Fitting an antibody to a helix-turn-helix protein

This site poses a mixed chemical problem: strands bearing aromatic and aliphatic side chains lie between arginine-bearing helical surface and a loop with both greasy and charged groups. A binder has to cover the nonpolar parts while leaving buried polar atoms with partners. The target is a helix-turn-helix type 11 domain-containing protein from Nitrososphaerota, possibly just one domain of it. All structures and binding effects here are computed, not measured.

Target: MVYVWIFRRFPEGNIDPRQLRILLFLKNNGPHTSGEIARTLGYSAKYTRRALQFLRRIGAVDVYLKPRRGLEDFE

Starting antibody Fv: VH: QVQLVQSGAEVKKPGASVKVSCKASGYTFTDYVISWVRQAPGQGLEWMGWIVSYNGETSYNQKLQGRVTMTTDTSTSTAYMELRSLRSDDTAVYYCARSPYYMINLFDYWGQGTLVTVSS VL: DIVMTQSPDSLAVSLGERATINCKSSQSLLNEELDENLVTWYQQKPGQPPKLLIYWNSTRESGVPDRFSGSGSGTDFTLTISSLQAEDVAVYYCQSALRTPYTFGQGTKLEIK

Structure prediction before any mutation:
């Protein structure tokens, strides 16, 4: 079981530059785990999760809980 | 209308096996996970495991691992649960329930239940 | 395994009054990836299968009336029915959805006083 974060839309309001970078990463690279995002962008795991949680609350990303195998099959 | 229709009640002797079916309709079967949950008479609920409809991946409750096998037949949109080496404390109503593939820990629709009675 | 303990085992409440059912988990149900408590509530009427009411602690399933609400955090959770209706007579179960095996409370039987 793994949580996978997915781009949905750009928010209408302002977000900080690191939140925007996370959002753009997902838009350009497709669904990823918070750990993958954190490692790729050089952010802490905790900050990355909190940024993703905020982005979800404002509707910019979604999160899925998927079986480990076949994660990319249902996009 | 989403429906999960289960096979009828069964009476078994200790040591036998039972196979319960769960036929799904009203949705795309392969987009969901099927869980099995049992309820002994007058008792609470026990999760038995789940099967991913599209690829057959399973996860079993370790209390039952070795005695339970879950399968699907996507051509008939049907899930199956087989419990082997039955004991009297396996007497229960057995439910199938579905979960969206994007939230597999959420059981949004349940079958009507199948009573399995194990007695000498 | 996560142990889910409900209280009371049964209660009787007058029509139109508030019913409160408590659930305690043996460990925190907070999922840090989501910042959500992964507790689920089900209703089971006599002779029927369970019905999903509330997930992620406080999110009502579609078609569930506003009188049902979930609250709490960590290890302590509450299902509240703000104004009891006759159709709410049932056994209610809390469930850990944090990780497998998914475990249920022993149930709380709700009756009309």
């Amino acid at each position: 079981m793994v949580y996978v974060w997915i781009f949905r839309r750009f928010p209408e309001g302002n977000i900080d530059p690191r939140q925007l970078r996370i959002l753009l990463f997902l838009k350009n690279n497709g669904p990823h785990t918070s750990g993958e995002i954190a490692r790729t962008l050089g952010y802490s795991a905790k900050y990355t999760r909190r940024a993703l949680q905020f982005l979800r609350r404002i509707g910019a990303v979604d999160v899925y809980l998927k079986p480990r195998r076949g994660l990319e099959d249902f996009e | 209308q989403v429906q999960l229709v289960q096979s009828g009640a069964e009476v078994k002797k200790p040591g036998a096996s039972v196979k319960v079916s769960c036929k799904a309709s009203g949705y795309t079967f392969t987009d969901y996970v099927i869980s099995w949950v049992r309820q002994a008479p007058g008792q609470g609920l026990e999760w038995m495991g789940w099967i991913v409809s599209y690829n057959g991946e399973t996860s079993y409750n370790q209390k039952l691992q070795g005695r339970v096998t879950m399968t699907t037949d996507t051509s008939t949109s049907t899930a199956y649960m087989e419990l082997r080496s039955l004991r009297s404390d396996d007497t229960a109503v057995y439910y199938c329930a579905r979960s969206p593939y994007y939230m597999i820990n959420l059981f949004d629709y349940w079958g009507q239940g199948t009573l399995v009675t194990v007695s000498s | 395994d996560i142990v889910m303990t409900q209280s009371p085992d049964s209660l009787a409440v007058s029509l139109g009054e508030r019913a409160t059912i408590n659930c305690k988990s043996s460990q925190s149900l907070l999922n840090e990836e989501l910042d959500e408590n992964l507790v689920t509530w089900y209703q089971q009427k006599p002779g029927q299968p369970p019905k999903l009411l509330i997930y992620w602690n406080s999110t009502r399933e579609s078609g569930v009336p506003d009188r049902f609400s979930g609250s709490g955090s960590g290890t302590d959770f509450t299902l509240t029915i703000s104004s009891l209706q006759a159709e709410d007579v049932a056994v209610y179960y809390c469930q850990s959805a944090l990780r497998t095996p998914y475990t249920f409370g022993q149930g709380t039987k709700l009756e009309i006083k």

Numbering runs sequentially along each chain. Each mutant is built on, and compared with, the best design so far, called the incumbent.

Q: Heavy-chain I104 packs against target M1, L65 and P67. Light-chain E33 lies against target Y3, W5 and R49 and hydrogen-bonds to W5, S34 and, through its backbone, Q53. What follows from I104->P with E33->A?

A: The mutant ranks far lower and yields no reliable model of the complex. Proline removes a backbone NH and alanine removes a hydrogen-bonding carboxylate, so either could be responsible.

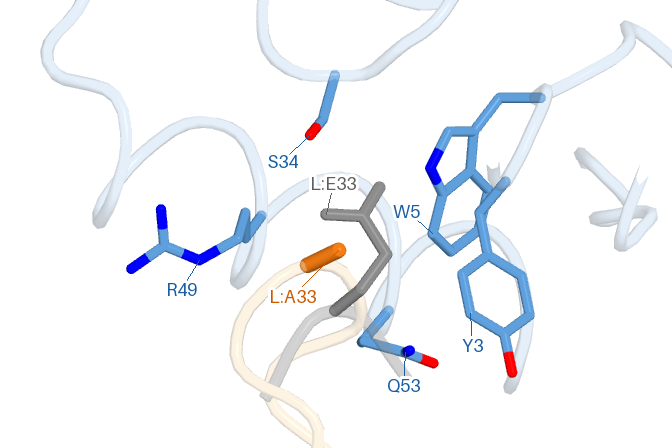
Light-chain E33->A near target Y3, W5, S34, R49 and Q53, with the old side chain gray, the new one orange and target residues blue. These views use one predicted model apiece and draw its polar contacts as dashes; only those that persist from model to model count as bonds in the text.

Q: Heavy-chain Y54, in CDR-H2, hydrogen-bonds to the backbone of target R69. How does Y54->K fare?

A: It is predicted to improve binding and becomes the incumbent. The lysine forms a salt bridge with target D73, and heavy-chain Y102 gains contact with target K66. A flexible cation plausibly suits the acidic end of this loop.

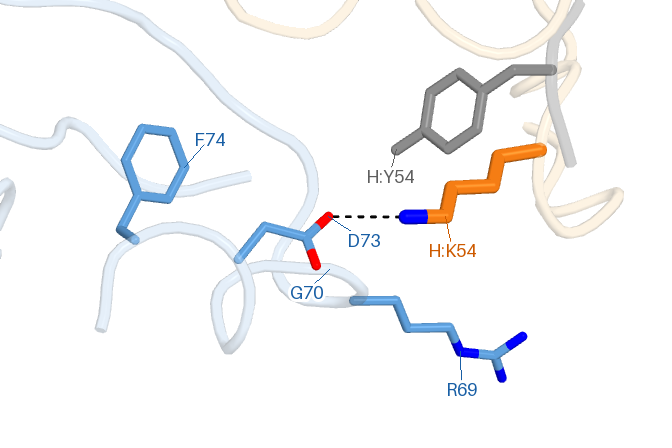
Heavy-chain Y54->K beside target R69, G70, D73 and F74.

Q: Light-chain E33 hydrogen-bonds to target W5 and S34, close to Y3 and R49. What does E33->F do alone?

A: It is expected to reduce affinity sharply, and no dependable pose emerges. Despite the aromatic neighbours, this spot probably needs a hydrogen-bond acceptor, which both phenylalanine and the earlier alanine lack in their side chains.

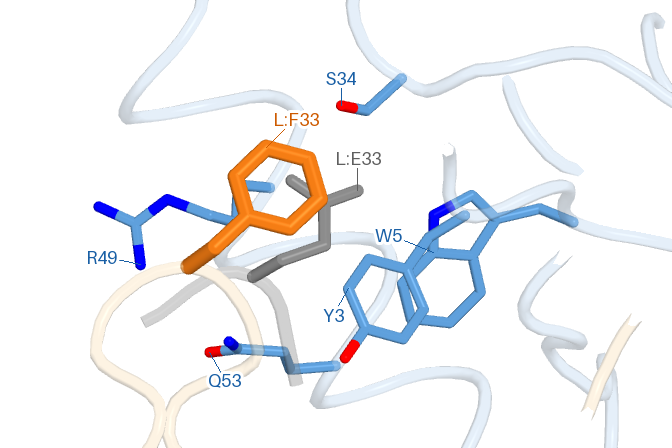
Light-chain E33->F among target Y3, W5, S34, R49 and Q53.

Q: Heavy-chain M103 rests on target Y64 and pairs backbones with L65, while light-chain L34 touches target Y3, W5 and V63. What about M103->V with L34->D?

A: This pair ranks far lower, with no trustworthy placement on the target. Burying aspartate against a nonpolar patch is likely costly, though the shorter, branched valine may also disturb CDR-H3.

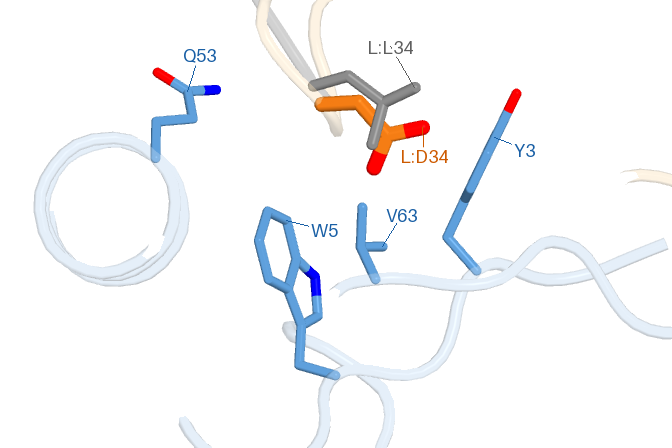
Light-chain L34->D, overlaid on the earlier design's pose, with target Y3, W5, Q53 and V63.

Q: Light-chain L34 covers target Y3, W5 and V63, and its neighbour D35 touches target Q53 and forms a salt bridge with R57. What comes of L34->V with D35->G?

A: Binding is predicted to improve greatly, and both swaps enter the incumbent. Valine keeps target Y3 and V63, while glycine only grazes Q53 and gives up the salt bridge. CDR-H3 also shifts, with heavy-chain Y101 moving from target K66 to Y64. A trimmer, more flexible CDR-L1 may let the antibody seat better, but this mutant cannot divide the credit.

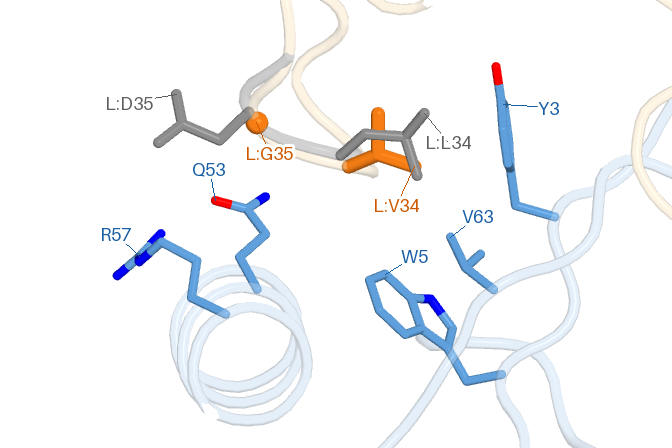
Light-chain L34->V and D35->G with target Y3, W5, Q53, R57 and V63.

Q: Light-chain Y102, in CDR-L3, just brushes target M1. What is the effect of Y102->F?

A: The mutant ranks higher and takes over as incumbent. Phenylalanine packs against M1, perhaps because a ring without a hydroxyl sits more comfortably beside methionine. Heavy-chain V52 gains target G70 and L71, and heavy-chain E57 gains R69. The salt bridge from heavy-chain K54 to target D73 disappears, so it seems dispensable.

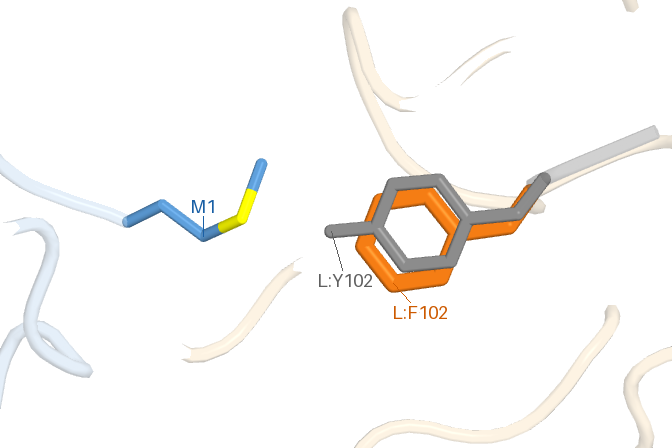
Light-chain Y102->F next to target M1.

Q: Heavy-chain Y101, in CDR-H3, now contacts target Y64, F74 and E75 and hydrogen-bonds to the E75 backbone. How does Y101->H compare?

A: Predicted binding is about the same, so the incumbent stays. Histidine keeps Y64, loses F74 and E75, and makes a backbone hydrogen bond to target K66. A smaller flat ring with a new polar contact appears to be a fair exchange.

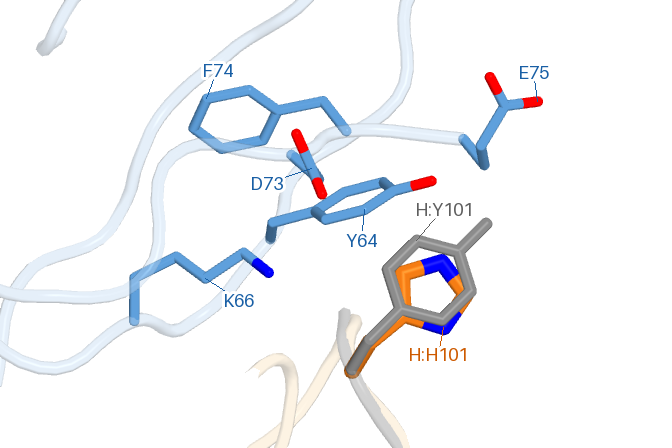
Heavy-chain Y101->H with target Y64, K66, D73, F74 and E75.

Q: Heavy-chain Y101 spans target Y64, F74 and E75. Where does Y101->V land?

A: It ranks lower. Valine touches only F74, and CDR-H2 loses its packing against target M1, G70 and L71. The short side chain probably cannot replace a ring against Y64.

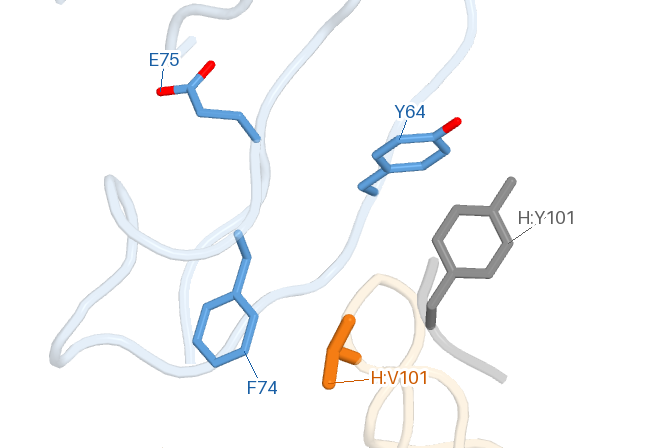
Heavy-chain Y101->V with target Y64, F74 and E75.

Q: Heavy-chain T30, in CDR-H1, lies at the edge of contact with target L71. What happens with T30->S?

A: The ranking hardly moves, and the swap is not kept. Serine is just as peripheral, suggesting that the missing methyl contributes little. Heavy-chain E57 slips off target R69 without evident cost.

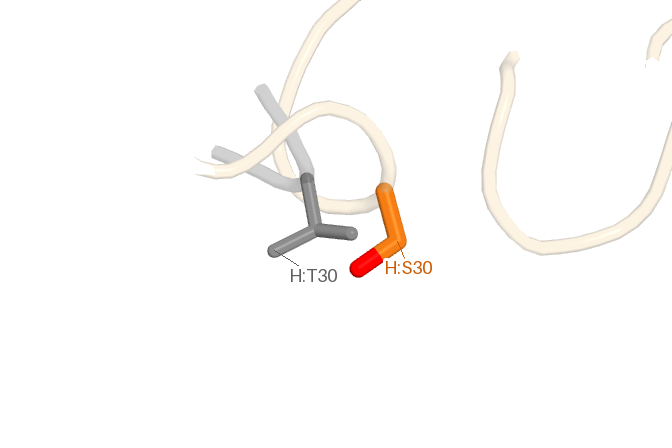
Heavy-chain T30->S, with no target residue near enough to be drawn.

Q: Heavy-chain E57 leans on target R69, and heavy-chain N105 on target L65. What results from E57->I with N105->S?

A: Together they are predicted to impair binding severely. Isoleucine still touches R69, but serine has no lasting target contact, and heavy-chain M103 also leaves L65. Uncovering L65 or removing an acid beside arginine could each explain the loss.

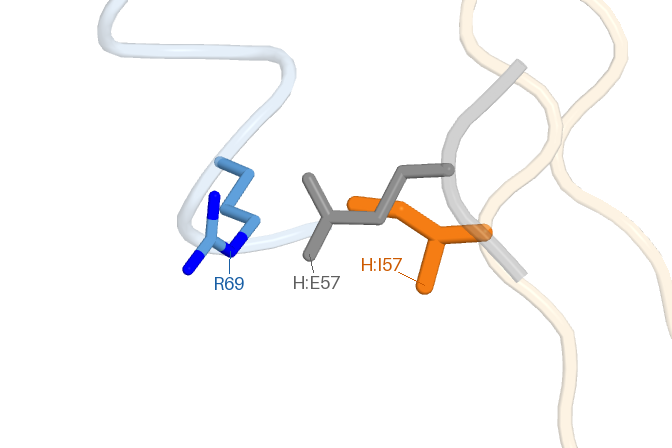
Heavy-chain E57->I beside target R69.

Q: Consider again heavy-chain Y101, against target Y64, F74 and E75. What does Y101->M give?

A: Affinity is expected to fall. Methionine settles on target P67 instead, and heavy-chain V52 loses target G70 and L71. Tyrosine and histidine both reach Y64 whereas valine and methionine do not, which suggests that a flat ring matters more than greasiness.

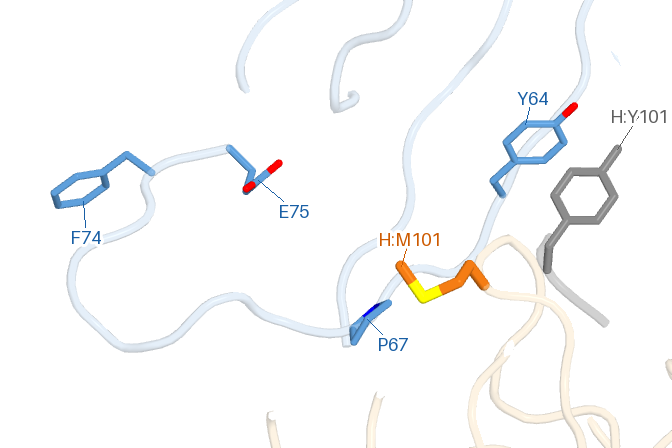
Heavy-chain Y101->M with target Y64, P67, F74 and E75.

Q: Heavy-chain V33 touches target P67, and heavy-chain V52 covers P67, G70 and L71. How do V33->T and V52->G fare together?

A: The mutant ranks lower. Threonine scarcely reaches P67, and glycine holds no consistent contact. Both swaps remove nonpolar surface from the target loop, a likely cause, though their shares are unknown.

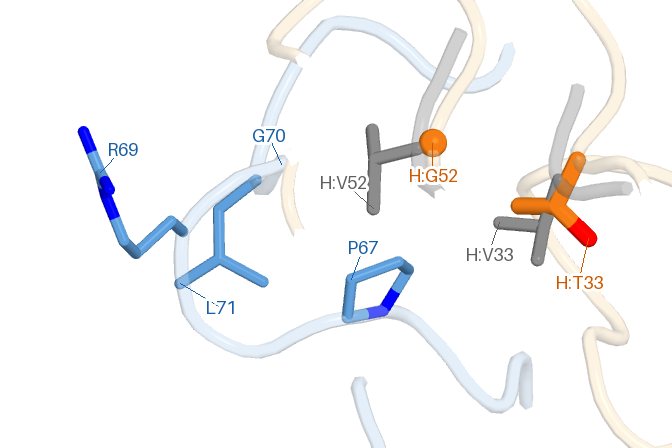
Heavy-chain V52->G and V33->T with target P67, R69, G70 and L71.

Q: Light-chain E32 hydrogen-bonds through its backbone to target Q53. What is the result of E32->D?

A: Binding is predicted to be essentially unchanged, and the incumbent stands. Aspartate keeps both the charge and the backbone bond, so side-chain length seems to matter little.

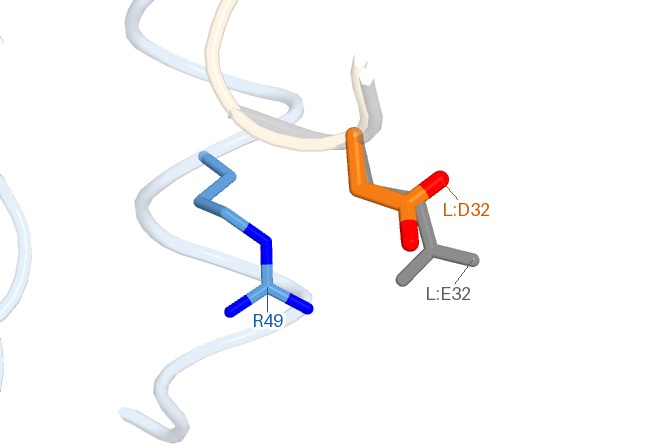
Light-chain E32->D near target R49.

Q: Light-chain V34 sits on target Y3 and V63. What happens when V34->L restores the original residue, with G35 still in place?

A: The reversal is expected to reduce affinity. Leucine regains target W5, but heavy-chain V52 loses target G70 and L71, and heavy-chain Y101 loses E75. Extra bulk may tilt the antibody away from that loop. Valine therefore helps in this background, while the glycine's own contribution remains untested.

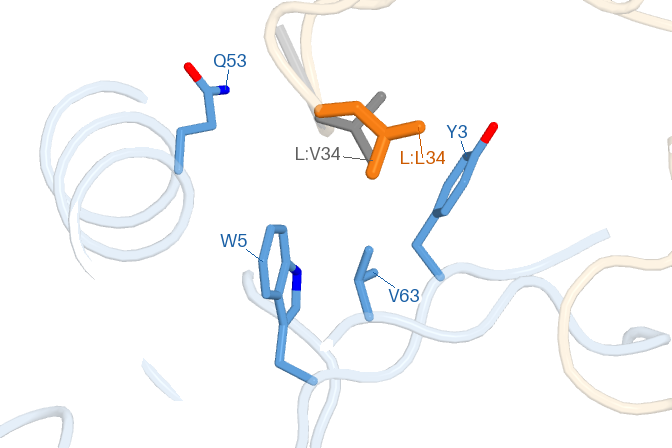
Light-chain V34->L with target Y3, W5, Q53 and V63.

Q: Light-chain N31 both packs against and hydrogen-bonds to target Y3. How does N31->L perform?

A: It ranks far lower. Leucine keeps the packing but cannot make the hydrogen bond, and CDR-H2 loses contact with target M1, G70 and L71. The amide probably satisfies Y3 and helps position CDR-L1.

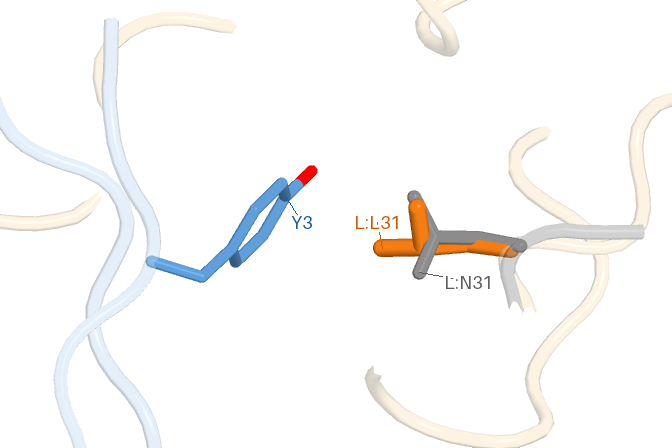
Light-chain N31->L against target Y3.

The best design overall carries heavy-chain Y54->K and light-chain L34->V, D35->G and Y102->F. It ranks far higher than the start, and its interface is modelled with confidence.

Final design: VH: QVQLVQSGAEVKKPGASVKVSCKASGYTFTDYVISWVRQAPGQGLEWMGWIVSKNGETSYNQKLQGRVTMTTDTSTSTAYMELRSLRSDDTAVYYCARSPYYMINLFDYWGQGTLVTVSS VL: DIVMTQSPDSLAVSLGERATINCKSSQSLLNEEVGENLVTWYQQKPGQPPKLLIYWNSTRESGVPDRFSGSGSGTDFTLTISSLQAEDVAVYYCQSALRTPFTFGQGTKLEIK

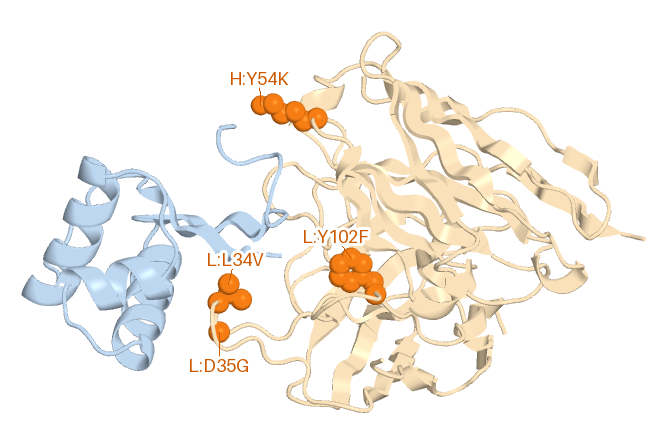
The whole final complex, with the target pale blue, the binder pale orange and side chains that differ from the start as orange spheres.

Around target Y3, W5 and S34, the predictions favor polar partners: an amide at light-chain 31 and a carboxylate at light-chain 33. Beside them, target Y3 and V63 prefer a compact nonpolar residue at light-chain 34, with valine ahead of leucine. Target M1 is better served by phenylalanine than tyrosine at light-chain 102.

Along target Y64 to P67, the favored design has a flat ring at heavy-chain 101, backbone pairing from heavy-chain Y102 and I104 to L65, and packing from M103, I104 and N105. Heavy-chain V33 and V52 cover the target loop with nonpolar surface. Lysine is favored over tyrosine at heavy-chain 54, although its salt bridge does not persist. Heavy-chain 30 and light-chain 32 tolerate conservative swaps.

The predictions argue against nonpolar replacements for light-chain N31 and E33, extra bulk at light-chain 34 and aliphatic residues at heavy-chain 101. Charge at light-chain 34, proline at heavy-chain 104 and trimming heavy-chain V52 or N105 also look risky, though each is tested only alongside another swap.